We start with an antibody Fv designed against a phosphotyrosine protein phosphatase I domain-containing protein from Alteromonadales.

Here is the target: MNILFLCTANIQRSKTAEELFRAANKKHQYKSAGLSSKYVQKANSTLCNEEMLKWADRIYVFEQQHIDRIKEHTGDVYLPKITNLNIPDNYQYFQRELVLLLFEGTSLFH

And here is the starting design: VH: QITLKESGPTLVKPTQTLTLTCTVSGFSVAHYNINWIRQPPGKALEWLGVIRGDGEKYYNAAFMSRLTITKDNSKNQVVLTMNNMDPVDTATYYCARLNPLPSEDNKDYWGQGTLVTVSS VL: DIQMTQSPSSLSASVGDRVTITCKASQDDIEELAWYQQKPGKAPKLLIYDVSLRATGVPDRFSGSGYGTDFTFTISSLQPEDIATYFCQQGDSKLFTFGQGTKLEIK

Predicted complex (target, then binder):
């Protein structure tokens, strides 16, 4: 499957998720991106585009605001692919609790 | 190919209700957001409101008391209703799909607009 | 309720000139700011979105920048076909606000 992780800035949650599962389950293709042009530019990370949304078979987001951001631009076209992990923006890159929440919230371990 | 086209009366008397229809081709209004914008002759653009793909609606506070946006997903149409029209409401009315995500084809889609004149 | 104030309201320049139009927001933290071109009798055309990103097919002489409340639209070398009114716009799909516009003419 093609799997996309989206957060605001693409430095903590979505970047951790991409790198974690790329190592843990090599059967899938993984990408991550940020939804805010401002924060992505500041972080020099990857900005989400519609080609990524089309490419994905499954999309993981971390907060309701990420869903609202996608709906703002593309309506509900991609909503059937989206799972909200409900992981707040208060974890560091590869923090142990973040890693555990990612394993609990997804079925990608296997 | 994406198109939006506004249709409805071009002349309305003061106090009457305006009804405009946006007919959309090339994408589904069940999934994408449609905005209404107007422009009085020689003046700035004024955003009126939006109906989202899931049916959520947001209106400009200045017009919210007399403005309704609805849609018919089976006809791929969005309808603007504006009560109690006044000569100051004379404007070109547009429907549009705004605020694209970055993509190889990054642009808005606007209808050509329809001029509505309000006079006795 | 965010207000956008453009300046100047009108502007006259020669072909080849650098043209700058500014837009000031009444509130901080504007992230989604766009610039539109509107030629007489036509619908507005998106040129710049998210402050600095060019829409598809927009020539690279058009650029945007800004931070906080202060945003700038630039035409690096004015062309005859650039005669239009230019608008800034901010907001998401819950509330949009347009600037009052800048009418650009060629000398």
């Amino acid at each position: 499957m093609n799997i996309l992780f989206l957060c605001t800035a693409n430095i903590q949650r979505s970047k951790t998720a991409e790198e974690l599962f790329r190592a843990a389950n090599k059967k899938h293709q993984y990408k991550s991106a940020g939804l805010s042009s401002k924060y992505v530019q500041k972080a020099n990370s990857t900005l989400c585009n519609e080609e990524m949304l089309k490419w994905a078979d499954r999309i993981y987001v971390f907060e309701q605001q990420h869903i609202d951001r996608i709906k703002e631009h593309t309506g509900d076209v991609y909503l059937p692919k989206i799972t909200n992990l409900n992981i707040p923006d208060n974890y560091q890159y590869f923090q142990r609790e973040l890693v555990l929440l990612l394993f609990e919230g997804t079925s990608l371990f296997h | 190919q994406i198109t939006l086209k506004e249709s409805g009366p071009t002349l309305v008397k003061p106090t009457q209700t305006l009804t405009l229809t946006c007919t959309v081709s090339g994408f589904s209004v069940a999934h994408y957001n449609i905005n209404w914008i107007r422009q009085p002759p020689g003046k700035a653009l004024e955003w009126l409101g939006v109906i989202r793909g899931d049916g959520e609606k947001y209106y400009n506070a200045a017009f919210m008391s007399r403005l309704t946006i609805t849609k018919d997903n089976s006809k791929n149409q969005v309808v603007l209703t504006m009560n109690n029209m006044d000569p100051v409401d004379t404007a070109t009315y547009y429907c549009a799909r705004l605020n694209p995500l970055p993509s190889e084809d990054n642009k808005d889609y606007w209808g050509q607009g329809t001029l509505v004149t309000v006079s006795s | 309720d965010i207000q956008m104030t453009q300046s100047p309201s009108s502007l006259s320049a020669s072909v080849g000139d650098r043209v700058t139009i500014t837009c000031k927001a009444s509130q901080d933290d504007i992230e989604e700011l766009a610039w539109y071109q509107q030629k007489p009798g036509k619908a507005p055309k998106l040129l710049i979105y998210d402050v600095s990103l060019r829409a598809t097919g927009v020539p690279d002489r058009f650029s945007g920048s800004g931070y906080g409340t202060d945003f700038t639209f630039t035409i690096s070398s004015l062309q005859p076909e650039d005669i239009a009114t230019y608008f800034c716009q901010q907001g998401d799909s819950k509330l949009f606000t347009f600037g009052q516009g800048t009418k650009l003419e060629i000398k």

Every structure we discuss is predicted, and every verdict on binding is computed from those structures, not measured. The prefixes H: and L: mark the antibody's heavy and light chains, and unprefixed residues belong to the target. Numbering runs sequentially along each chain and follows no antibody scheme.

Let's see how the design sits. CDR-H1 rests against Thr74, Asp76 and Val77. CDR-H2 meets Lys71, with H:Asp54 and H:Glu56 forming salt bridges and H:Arg52 close by. CDR-H3 stretches from His73 and Thr74 across to Leu47, Asn49, Glu50 and Glu51. The light chain brings acidic side chains to Lys38 and Arg69, and also touches Ser36, Ser37 and Glu72. This is our first baseline, and a candidate replaces the baseline only by ranking above it.

## Candidate 1: H:G53I/L:D92M

We make H:G53I/L:D92M, and computed binding goes down. In the baseline, H:Gly53 of CDR-H2 just grazes Asp76, while L:Asp92 of CDR-L3 lies against the similarly charged Glu72. Removing that repulsion sounds helpful, but isoleucine may be too bulky for the glycine's place. The candidate has no reliable pose, so we cannot divide the blame.

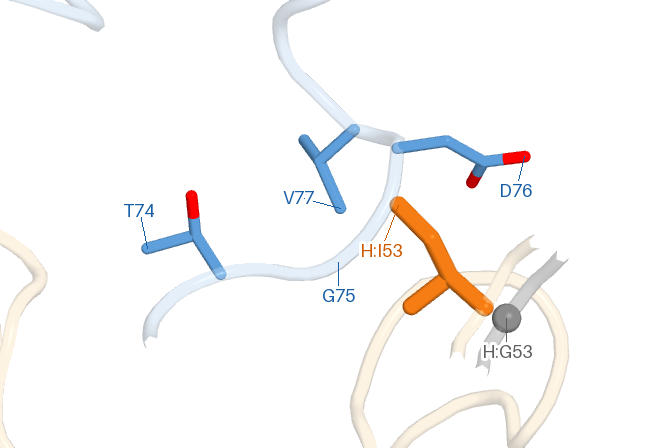
H:G53I is laid onto the baseline pose near Gly75 and Asp76, with the old side chain gray, the new one orange and target residues blue. Throughout, dashed lines are the polar contacts of just the one model drawn; the text counts only contacts that most of the models share.

## Candidate 2: H:N99I/H:S103M

The CDR-H3 pair H:N99I/H:S103M gives a predicted loss. H:Asn99 sits against His73 and shares a backbone hydrogen bond with it, and H:Ser103 brushes Asn49, Glu50 and Glu51. Hydrophobic replacements may suit these polar surroundings poorly, though the modelled complex is too uncertain to show what either does.

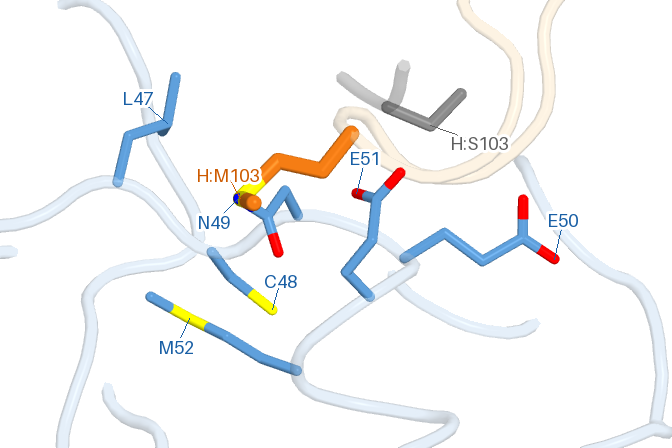
H:S103M is overlaid on the baseline pose beside Asn49, Glu50 and Glu51.

## Candidate 3: H:G53V

On its own, H:G53V is disfavored by the calculation, and no dependable pose emerges. Glycine's faint contact with Asp76 hardly accounts for that. Both candidates with a branched side chain here lose ground, so I suspect the loop needs glycine's small size or backbone freedom.

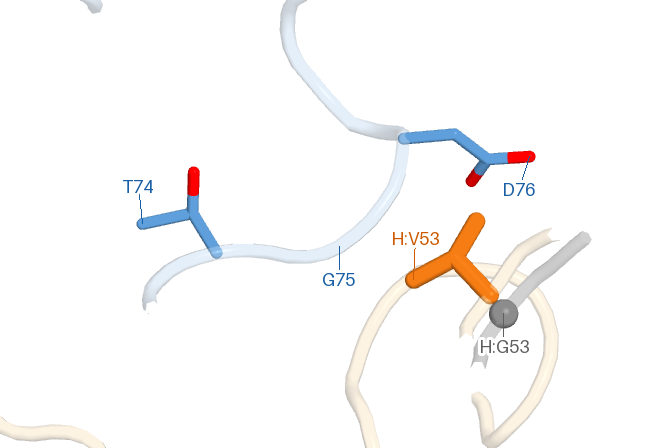
H:G53V is placed on the baseline pose next to Thr74, Gly75 and Asp76.

## Candidate 4: H:S103A

With H:S103A, predicted affinity falls. We remove only a hydroxyl from a residue that skims Asn49, Glu50 and Glu51, yet the antibody can no longer be placed with confidence. The hydroxyl may matter along this polar edge, but such light contacts don't settle the question.

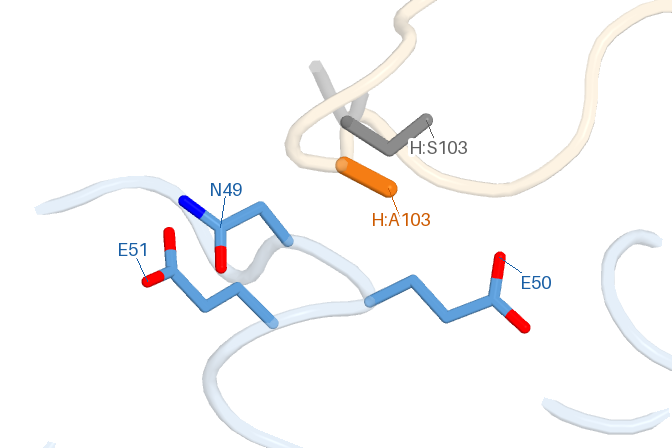
H:S103A is shown with Asn49, Glu50 and Glu51.

## Candidate 5: H:N99G

H:N99G is predicted to weaken binding. Glycine has no side chain to take over asparagine's packing against His73, and it may also loosen CDR-H3. Without a trustworthy pose, that remains an inference. Our baseline is still the starting design.

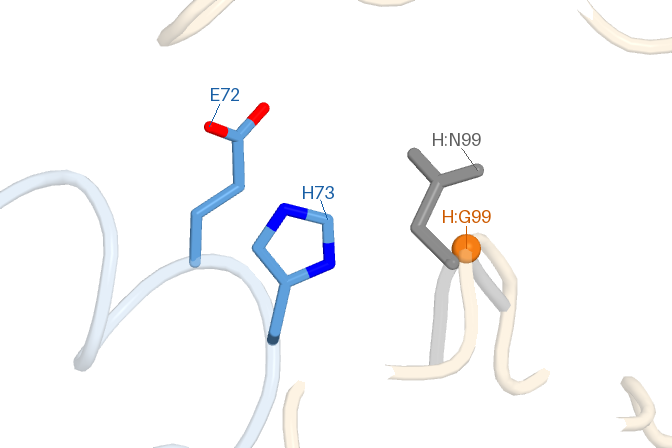
H:N99G appears beside Glu72 and His73.

## Candidate 6: H:R52Y

H:R52Y brings a large predicted gain. The arginine holds a positive charge close to Lys71, whereas tyrosine rests against both Lys71 and Glu72. The likely benefit is that a neutral ring removes repulsion and offers a broad surface to those long side chains.

Elsewhere, H:Pro100 gains a backbone hydrogen bond to His73, while L:Ser93 lets go of Glu72 and H:His31 loses its packing against Asp76. This candidate becomes the baseline.

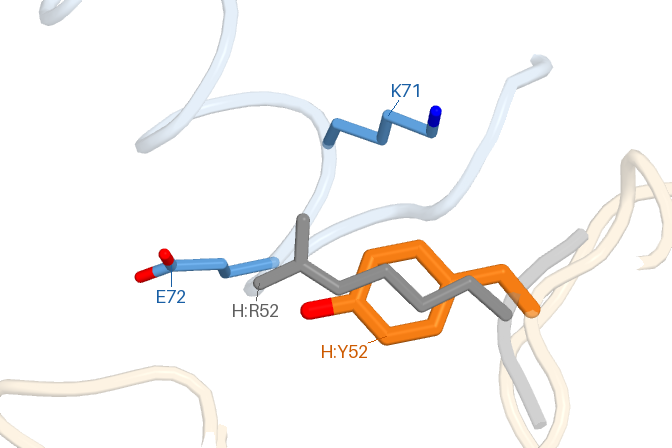
H:R52Y is shown with Lys71 and Glu72.

## Candidate 7: H:Y32N/H:L101D

Next comes H:Y32N/H:L101D, and computed binding drops sharply. In the baseline, H:Tyr32 covers Thr74 and Val77, and H:Leu101 lies against His73 and Thr74. A small amide and a carboxylate probably replace that nonpolar surface badly. We get no credible pose, and this pair alone cannot tell us which substitution costs more.

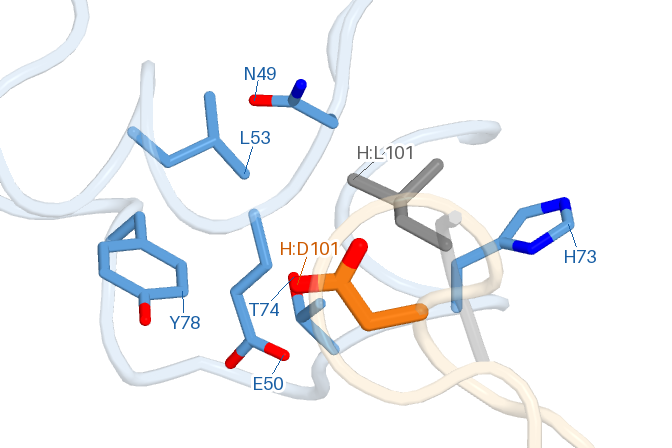
H:L101D is superimposed on the baseline pose among Glu50, Leu53, His73 and Thr74.

## Candidate 8: H:A30N/L:E31T

The calculation disfavors H:A30N/L:E31T. Position H:30 only grazes Asp76 with either side chain. The visible change is in CDR-L1, where L:Glu31 hydrogen-bonds to Ser36, leans on Lys38 and, in this baseline, forms a salt bridge with Arg69. Threonine keeps only the Lys38 contact. Losing those polar links is a plausible cause, although the substitutions are not tested separately.

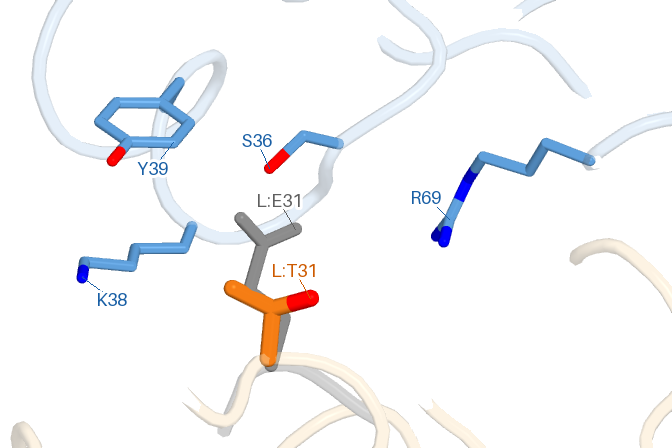
L:E31T is seen with Ser36, Lys38, Tyr39 and Arg69.

## Candidate 9: L:E32Y

Predicted affinity falls steeply with L:E32Y. The glutamate forms a salt bridge with Arg69 and a hydrogen bond to His73; tyrosine touches both residues but makes neither bond. Hydrogen bonds from H:His31 to Asp76 and from L:Asp50 to Ser37 also disappear. Apparently the carboxylate's partnerships outweigh any repulsion from nearby Glu72.

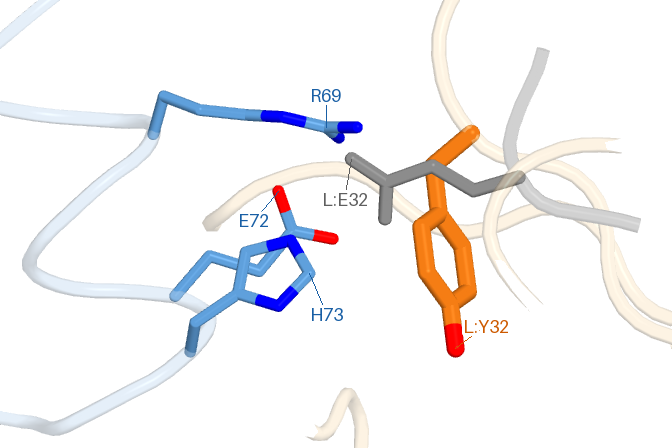
L:E32Y is drawn alongside Arg69, Glu72 and His73.

## Candidate 10: H:H31L/H:P100W

When we make H:H31L/H:P100W, computed binding goes up. H:Leu31 keeps the backbone-to-backbone hydrogen bond with Asp76, but gives up histidine's additional bond to that residue and its contact with Val77. H:Trp100 retains the backbone hydrogen bond to His73 and adds packing against it.

The neighbors adjust too: H:Asn99 trades His73 for a hydrogen bond to Glu50, L:Asp50 gains a salt bridge with Arg69, and L:Asp29 loses its bridge with Lys38. The broad indole is an attractive explanation, but the credit belongs to the pair. Both substitutions enter the baseline.

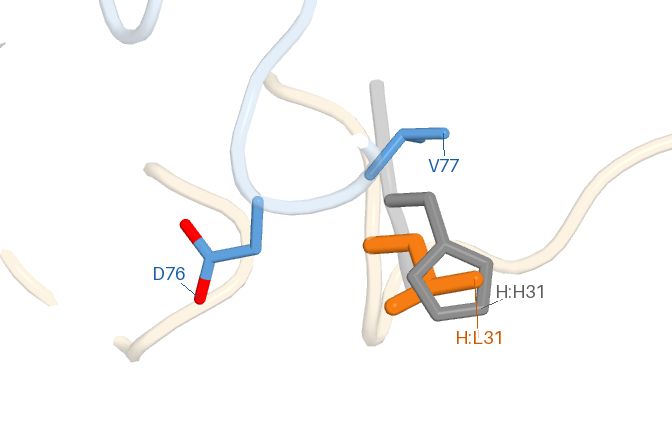
H:H31L is shown next to Asp76 and Val77.

## Candidate 11: H:Y32T/H:S103H

H:Y32T/H:S103H produces a large predicted loss. At this point H:Tyr32 rests on Val77, and H:Ser103 hydrogen-bonds to Glu51. Threonine may be too short to stand in for the ring, and histidine too large for serine's position. Either could contribute, and the pose is too uncertain to distinguish them.

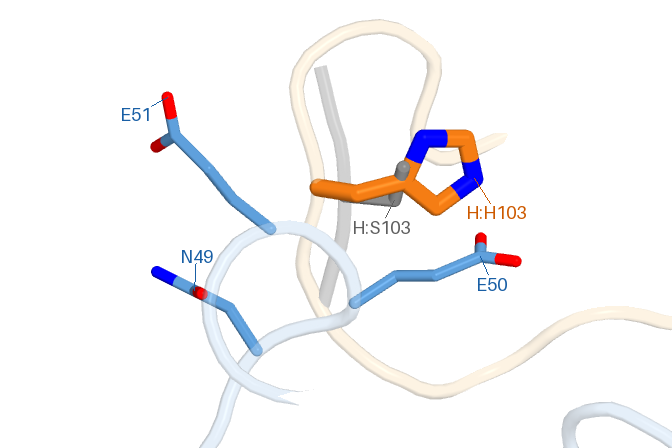
H:S103H appears with Asn49, Glu50 and Glu51.

## Candidate 12: H:L101R/L:G91A

H:L101R/L:G91A is predicted to weaken binding. Where leucine lies against His73 and Thr74, arginine reaches toward Leu47 and Asn49 and hydrogen-bonds to the backbones of Leu35 and Cys48, bringing its charge close to Arg69. L:Ala91 has no consistent contact, where glycine brushes Glu72.

The whole pose shifts, and H:Trp100 loses its hydrogen bond to His73, as does H:Asn99 to Glu50. The new contacts seem not to repay the displaced ones and the added repulsion.

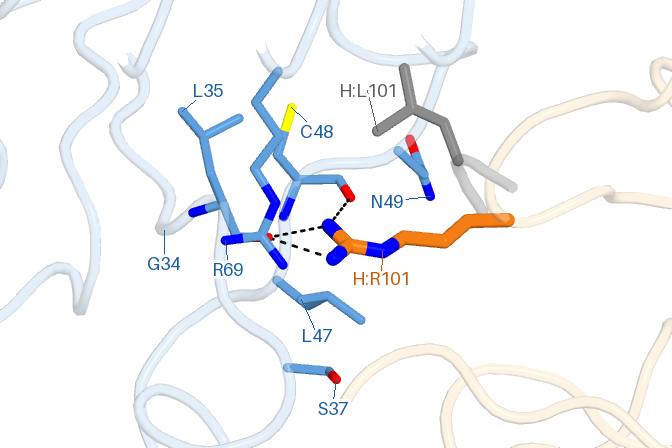
H:L101R is shown among Leu35, Leu47, Cys48, Asn49 and Arg69.

## Candidate 13: H:D54A/H:P102M

The calculation strongly disfavors H:D54A/H:P102M. Alanine at H:54 makes a backbone hydrogen bond to Asp76 but forfeits the salt bridge with Lys71. Methionine at H:102 preserves the backbone bond with Glu50 but loses proline's fit against Leu47 and Asn49. Nearby, H:Glu104 loses its hydrogen bond and packing with Glu51. Proline's rigidity may help organize this stretch, though we cannot separate that from the missing salt bridge.

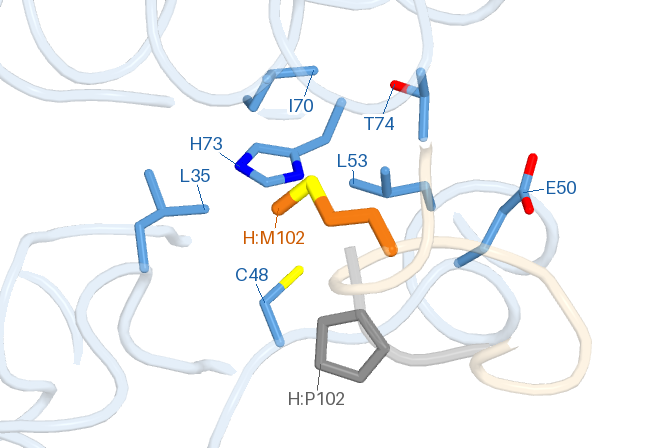
H:P102M is drawn with target residues including Cys48, Glu50, Leu53 and His73.

## Candidate 14: H:Y32F/H:D54I

With H:Y32F/H:D54I, computed binding goes down. Phenylalanine keeps tyrosine's contact with Val77 and adds Thr74, so the ring still appears to do its job. Isoleucine, like alanine before it, exchanges the Lys71 salt bridge for a backbone hydrogen bond to Asp76. That recurring pattern suggests H:Asp54 is useful despite its closeness to Asp76, although neither candidate isolates it.

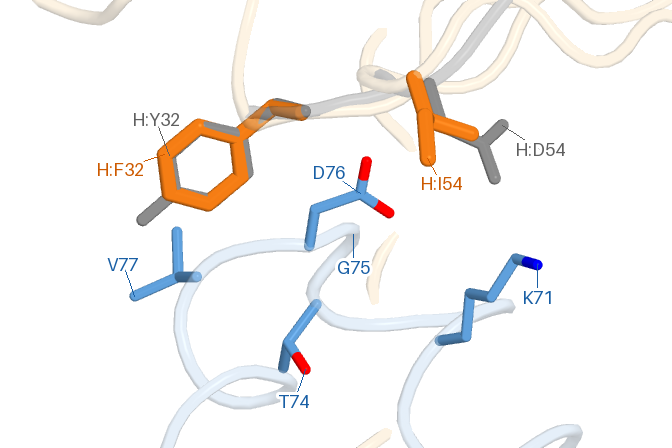
H:Y32F/H:D54I is shown around Lys71, Thr74, Asp76 and Val77.

## Candidate 15: L:F96R

Predicted affinity rises with L:F96R. This CDR-L3 phenylalanine sits against Glu72, while the arginine makes only glancing contact with Glu72 and His73, so direct contacts don't explain the result. Perhaps a positive charge eases the crowding of Glu72 by the acidic light chain. We carry this substitution into the baseline.

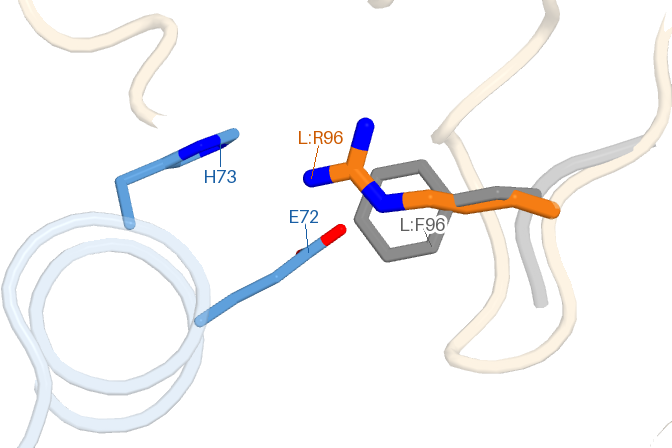
L:F96R is seen beside Glu72 and His73.

## Candidate 16: H:L101D

H:L101D by itself gives a large predicted loss. Leucine now nestles against Glu50, Leu53 and Thr74, and with aspartate no reliable pose is found. A charge probably fares badly in this partly hydrophobic spot, especially a negative one beside Glu50. That reading also fits candidate 7 and the arginine that turns elsewhere in candidate 12. The baseline stays.

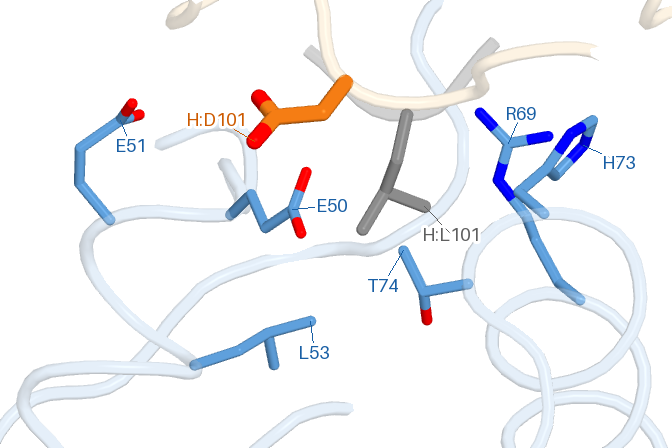
H:L101D is laid over the baseline pose near Glu50, Leu53, His73 and Thr74.

## What this target wants

The best design overall is candidate 15, which carries H:H31L/H:R52Y/H:P100W/L:F96R. It shows a large predicted gain over the start, and its interface is modelled with confidence.

Here is its sequence: VH: QITLKESGPTLVKPTQTLTLTCTVSGFSVALYNINWIRQPPGKALEWLGVIYGDGEKYYNAAFMSRLTITKDNSKNQVVLTMNNMDPVDTATYYCARLNWLPSEDNKDYWGQGTLVTVSS VL: DIQMTQSPSSLSASVGDRVTITCKASQDDIEELAWYQQKPGKAPKLLIYDVSLRATGVPDRFSGSGYGTDFTFTISSLQPEDIATYFCQQGDSKLRTFGQGTKLEIK

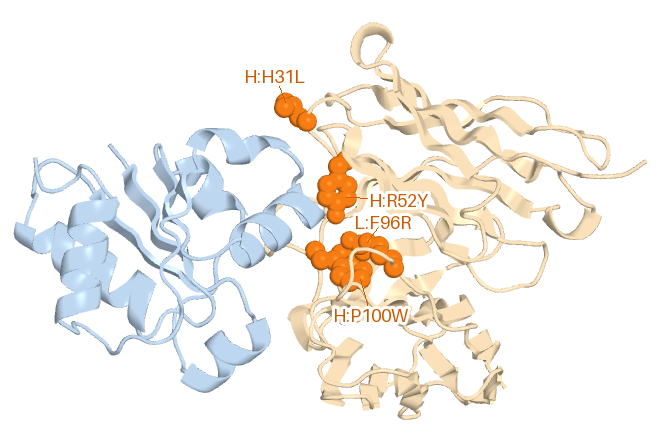
The whole final complex has the target in pale blue and the binder in pale orange, with orange spheres marking side chains that differ from the start.

So what do the predictions favor? Along the target's stretch from Lys71 to Val77, they favor aromatic and hydrophobic surfaces: tyrosine at H:52 against Lys71 and Glu72, leucine at H:101 against Leu53 and Thr74, and probably a ring at H:32 over Val77. H:Trp100 against His73 and H:Leu31 beside Asp76 are favored as a pair.

Around that center, they favor acidic partners for the target's basic residues. The clearest case is L:Glu32 with Arg69, while paired substitutions also support H:Asp54 with Lys71 and L:Glu31 near Ser36 and Lys38. Near Glu72, arginine is preferred to phenylalanine at L:96. Along the edge from Leu47 to Glu51, they favor keeping polar H:Asn99, rigid H:Pro102 and the small hydroxyl-bearing H:Ser103.

They disfavor branched side chains at H:53, a charge at H:101, arginine at H:52 facing Lys71, and giving up the salt bridge at L:32 for packing alone.